# Replacements in a minibinder against peptidylprolyl isomerase

The target is peptidylprolyl isomerase: MSEVIEGNVKIDRLSPGDGANFPKVGDLVTIHYTGTLENGQKFDSSLDRGSPFQCTIGVGHVIKGWDAAIPKLSVGEKARITIPGAYAYGERGFPGLIPPMATLIFDVELLKIN

The starting minibinder is: QKMNLKKVLKNEELFEKYFDKYYKKAEKQGPLYVPSYEDERKFYQALVFVMKKYPNASRKEIAKKVLKVLKEIEKQ

Folding the sequences together gives this model.
Amino acid sequence: MSEVIEGNVKIDRLSPGDGANFPKVGDLVTIHYTGTLENGQKFDSSLDRGSPFQCTIGVGHVIKGWDAAIPKLSVGEKARITIPGAYAYGERGFPGLIPPMATLIFDVELLKIN
Amino acid sequence: QKMNLKKVLKNEELFEKYFDKYYKKAEKQGPLYVPSYEDERKFYQALVFVMKKYPNASRKEIAKKVLKVLKEIEKQ
Repeated sequence: MSEVIEGNVKIDRLSPGDGANFPKVGDLVTIHYTGTLENGQKFDSSLDRGSPFQCTIGVGHVIKGWDAAIPKLSVGEKARITIPGAYAYGERGFPGLIPPMATLIFDVELLKIN
Repeated sequence: QKMNLKKVLKNEELFEKYFDKYYKKAEKQGPLYVPSYEDERKFYQALVFVMKKYPNASRKEIAKKVLKVLKEIEKQ
């Protein structure tokens, strides 16, 4: 099921979570993800690092599209998140890795909260 | 404390302090982590880029390359 949220960030839910436990602002989230450019080229994956990614969500420690979208997922959920450049790395991009204003696509799995 | 990148690039002890701090972060969080301040963001992004470009390089080699990249960026 597809939905569009703040910043024209799009969530396509791929596999349901528990439908009950959603991250709150300030929670520590544990996530596996693979991020690609619109052309399908992978720029990053927690799976390649061999460990899940952890961050405090909702507080500006990660790109805006994650802060907008991850709180909408419940524990165990798999989703594809499409993030326009304004909510990703913006006009600067990430030199050498992400072009200016690039839209990013993340396949994510919310593994746990706290 | 906000980083002053120009000072960091001129002071080896200060560079190594920030390098040690962000190297661990880069290993765990990759490009998704976004430092709040501009100079930290420049430093961090250069570090992540170098680590991805040279995945087999030693920590010392990464530090030397990061310093070179940042000095070049700050010239412009």

All structures and binding effects described here are computed, not measured.

## Q29→K and Y33→I

What happens with lysine in the binder's second helix and isoleucine in the following loop? Predicted binding is greatly reduced. Q29 originally rests against target F53 and hydrogen-bonds to the backbone of Q54, while binder Y33 only grazes target H61. The variant cannot be placed reliably, and neither replacement can be blamed alone.

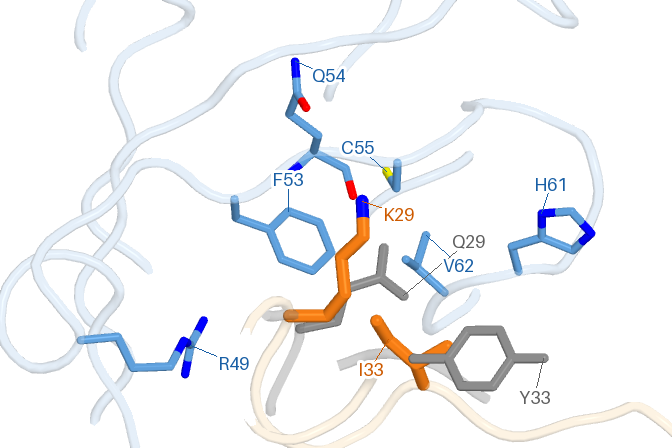
Q29→K and Y33→I overlaid on the earlier pose, with old side chains gray, new ones orange, and target residues including F53, Q54 and H61 blue. In every panel, a dashed line is a polar contact in that particular model; only those that persist from model to model count as bonds in the text.

## K28→E

Does reversing a charge in helix 2 matter? Predicted binding is essentially unchanged, so the starting design remains the reference. Lysine skims target R49 and F53, and glutamate skims only F53, suggesting a peripheral position.

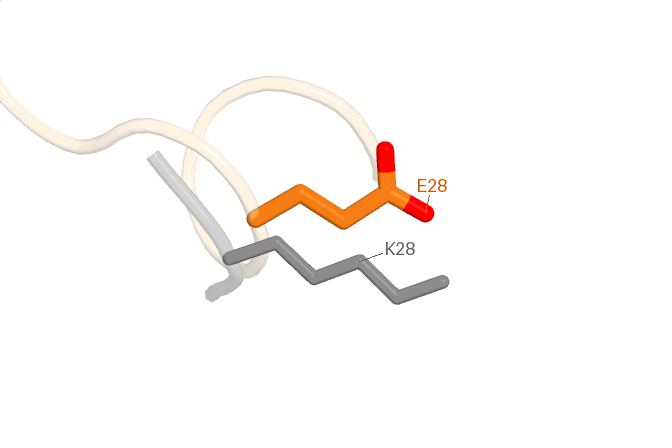
K28→E, with no target residue close enough to draw.

## P31→Y and Q45→E

How does a loop tyrosine fare alongside a glutamate in helix 3? The variant ranks far lower. In the reference, P31 nestles against target D44, F94 and L97, with a backbone hydrogen bond to Y89, and binder Q45 also meets target F94. No dependable pose emerges for the pair.

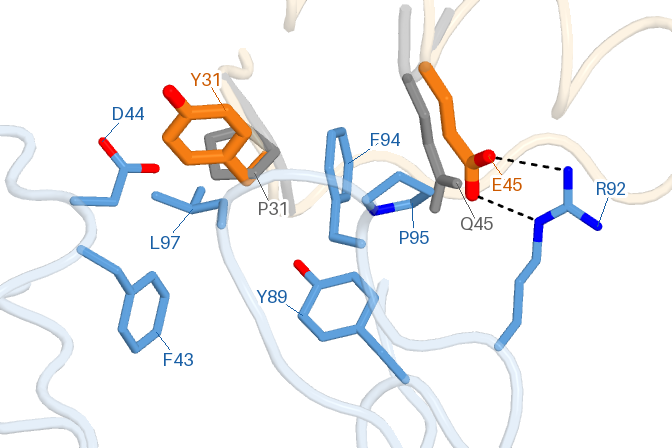
P31→Y and Q45→E near target D44, Y89, R92 and F94.

## P31→Y

What does the tyrosine do alone? Computed binding again goes down sharply. This replacement is enough to leave the pose uncertain, probably because a large aromatic ring cannot fit where compact proline sits against target D44, F94 and L97.

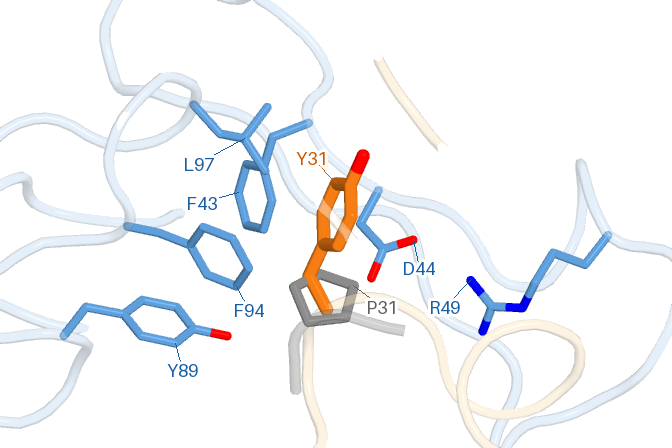
P31→Y among target D44, Y89, F94 and L97.

## F19→L

Does a smaller hydrophobic residue in helix 2 make a difference? The variant ranks about level with the reference and is not kept. Neither side chain holds a steady contact with the target, which may explain the indifference despite small contact changes elsewhere.

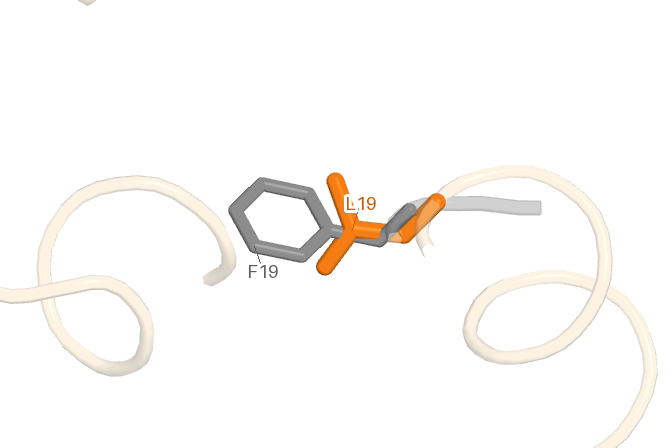
F19→L, with no target residue near enough to show.

## P31→F and F49→Q

What about adding a phenylalanine to the loop and removing one from helix 3? Predicted affinity decreases greatly, with no reliable pose. The ring at 31 may crowd its site, as tyrosine seems to, but losing the F49 ring that lies against target G96 could also contribute.

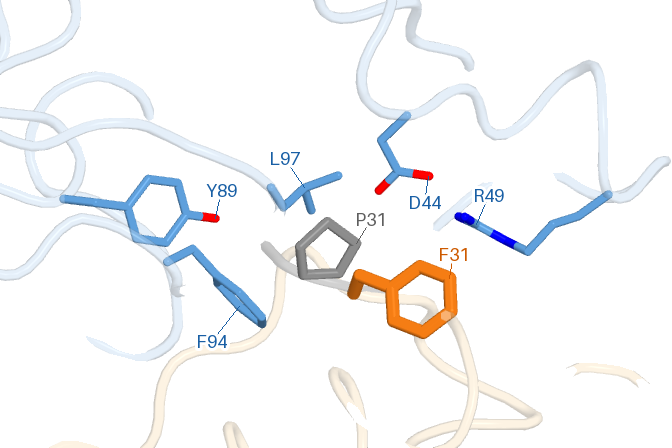
P31→F beside target D44, Y89, F94 and L97.

## Q29→I and L32→V

How do isoleucine in helix 2 and valine in the loop perform? They rank far lower. The reference's L32 occupies a hydrophobic pocket of target Y33, F53, I63, W66 and F106. Shorter valine may underfill it, though the uncertain pose and the second replacement leave the cause open.

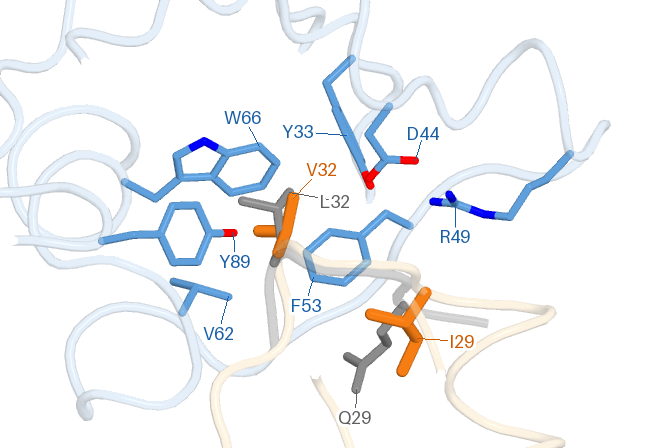
Q29→I and L32→V with target Y33, F53 and W66.

## P31→F and L32→M

What if these loop neighbors become phenylalanine and methionine? Predicted binding is strongly reduced, and the binder finds no convincing placement. Methionine keeps leucine's hydrophobic character but lacks its branched shape, and its effect cannot be separated from the added bulk at 31.

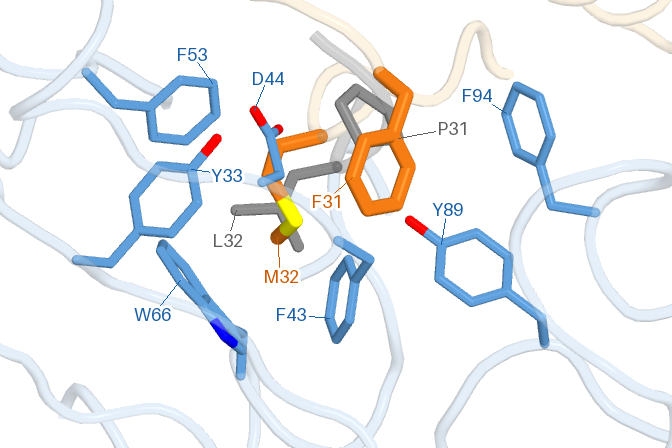
P31→F and L32→M near target F53, W66, Y89 and F94.

## L32→S

What follows from serine alone at 32? Computed binding goes down steeply. There is no trustworthy pose to inspect, but a small polar side chain would probably leave the target's aromatic pocket largely empty, giving up the benefit of burying leucine.

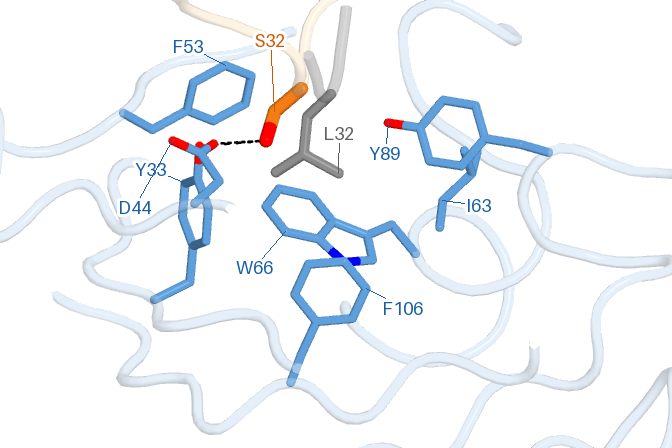
L32→S amid target Y33, F53, W66 and F106.

## L32→F and R41→W

How do larger aromatics in the loop and helix 3 fare? The variant ranks far below the reference, with its pose unresolved. Tryptophan removes a positive charge near target R92, but any relief may be outweighed by its own bulk or by phenylalanine fitting the leucine pocket poorly.

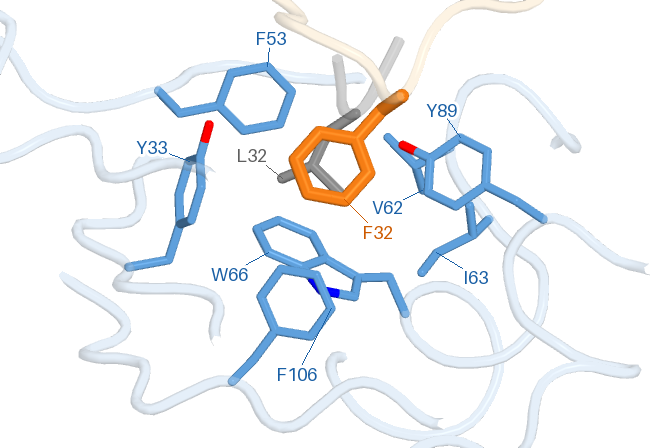
L32→F with target Y33, F53, W66 and F106.

## Y33→Q

What does glutamine do at the binder's loop position 33? Predicted affinity decreases. Where tyrosine only brushes target H61, glutamine hydrogen-bonds to that residue's backbone and touches F53 and V62. However, binder V34 loses its own backbone bond to H61, binder Q29 loses its bond to target Q54, and binder L32 leaves target I63. These losses appear to outweigh the new contacts.

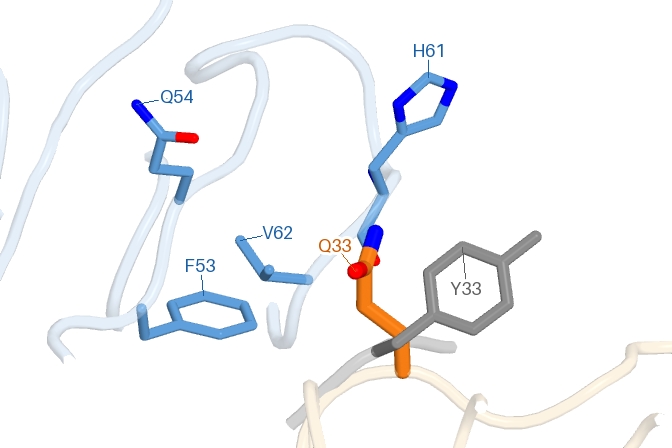
Binder Y33→Q beside target F53, Q54, H61 and V62.

## P31→F and L32→I

And if phenylalanine at 31 is paired with isoleucine at 32? Predicted binding is greatly reduced. As in the other variants carrying F31, no credible pose results. Isoleucine matches leucine's size but branches closer to the backbone, so both replacements may disturb the loop's fit.

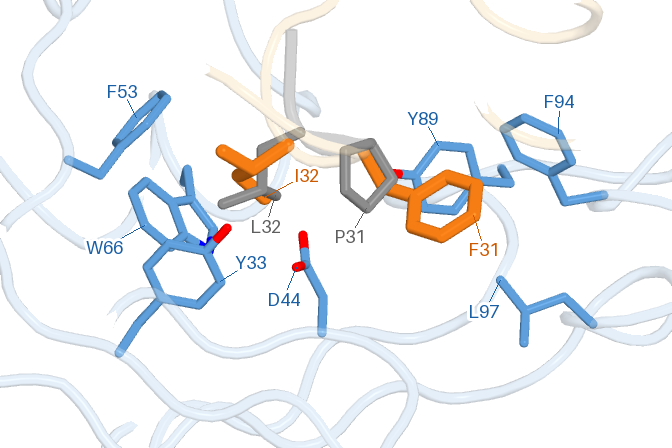
P31→F and L32→I near target F53, W66, Y89 and F94.

## L32→I and Y33→L

How does that isoleucine behave with leucine next to it? This variant also ranks far lower. I32 reaches much of the same pocket and gains a backbone hydrogen bond with target I63, while binder L33 meets target F53. Yet the pose shifts: P31 leaves target F94 and L97, and Q29 loses its bond to target Q54. Occupying the pocket is apparently not enough.

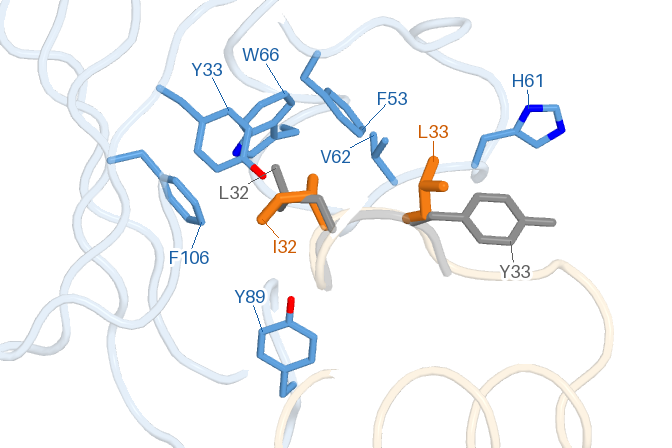
L32→I and Y33→L with target F53, H61, V62 and W66.

## Q45→E

What does the helix 3 glutamate do on its own? Predicted affinity increases, and this variant becomes the reference. Glutamine lies against target F94. Glutamate keeps that contact, adds P95 and forms a salt bridge with target R92. A negative charge of nearly the same shape plausibly suits this arginine, a benefit hidden earlier by P31→Y.

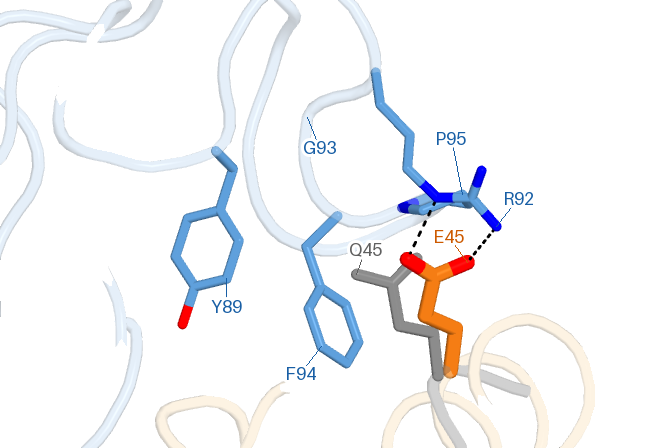
Q45→E beside target R92, F94 and P95.

## Q29→N and P31→S

With E45 in place, what do asparagine at 29 and serine at 31 bring? Computed binding goes up, and both are carried into the new reference. N29 stays against target F53 but lacks the bond to Q54. S31 keeps touching target D44 and F94 and hydrogen-bonds to D44 and Y89 through both backbone and side chain.

Serine offers a hydroxyl and a backbone NH that proline lacks. These may more than repay the lost contacts, including those of binder V34 with target H61 and V62, although neither replacement is tested alone.

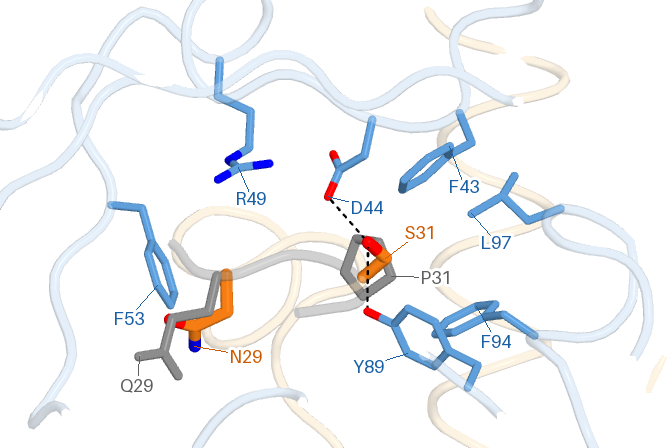
Q29→N and P31→S near target D44, F53, Y89 and F94.

## K28→I and S31→N

What comes of isoleucine in helix 2 with asparagine at 31? The pair ranks far lower. I28 preserves a backbone bond to target R49. N31 keeps most of serine's hydrogen bonds but loses the side-chain bond to target D44, and binder K52 no longer nestles against target F43 and D44. A poorer fit around D44 is plausible, though I28 may share responsibility.

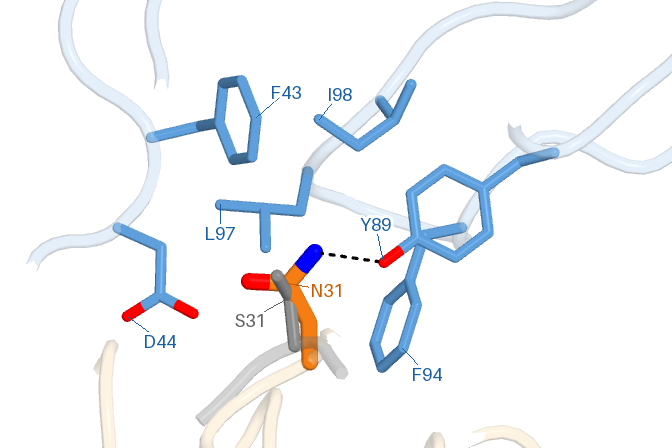
S31→N among target F43, D44, Y89 and F94.

## E27→R and R41→I

What if helix 2 gains an arginine and helix 3 loses one? Predicted binding is reduced. Position 27 keeps its backbone bond to target R49, and I41 still touches target R92, now without a like charge. The contacts do not readily explain the decline.

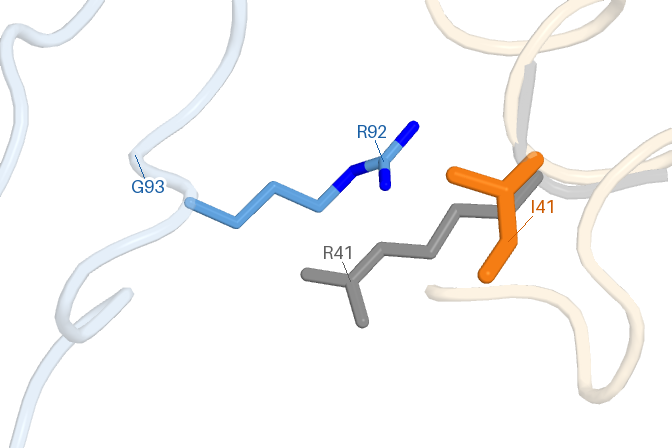
R41→I beside target R92 and G93.

## L32→W and E38→K

How does a loop tryptophan fare with a charge reversal in helix 3? Computed binding goes down sharply, leaving no reliable pose. Tryptophan may overfill the leucine pocket, while lysine replaces a salt-bridge partner of target R92 with a potentially repelling charge. Either could be responsible.

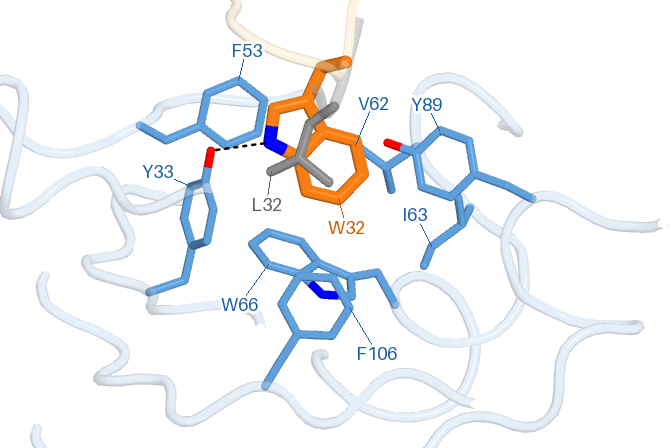
L32→W with target Y33, F53, W66 and F106.

## The design with Q29→N, P31→S and Q45→E

The best design overall carries these three replacements and ranks far higher than the start.

Its sequence is: QKMNLKKVLKNEELFEKYFDKYYKKAEKNGSLYVPSYEDERKFYEALVFVMKKYPNASRKEIAKKVLKVLKEIEKQ

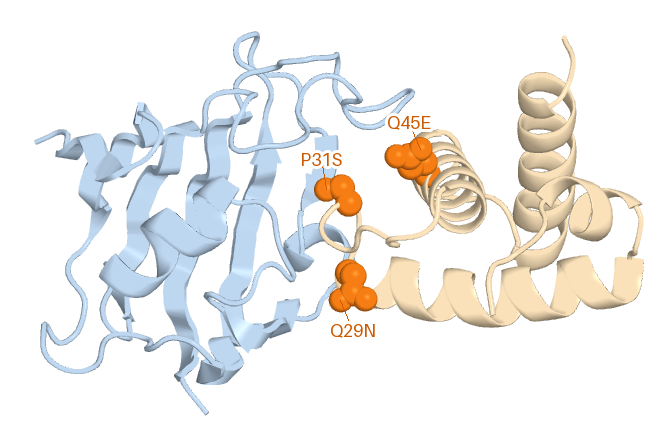
The whole final complex, with the target pale blue, the binder pale orange and the side chains that differ from the start as orange spheres.

## What this target wants from a binder

The predictions favor leucine at binder position 32, in the pocket of target Y33, F53, W66 and F106. Every variant replacing it ranks far lower, although only serine is tested alone. At 31 they favor a compact residue: proline serves, and serine, bonded to target D44 and Y89, ranks higher when accompanied by N29 against target F53.

Along helix 3, they favor acidic residues facing target R92, with direct evidence for E45 and a modelled salt bridge for E38. Binder V48 and F49 provide hydrophobic contact with target F94 and G96, and binder K52 pairs with target D44, though their individual contributions are untested.

For predicted binding, the main things to avoid are aromatic bulk at 31, a different size or shape at 32, and glutamine at 33, whose new contacts seem to come at its neighbors' expense.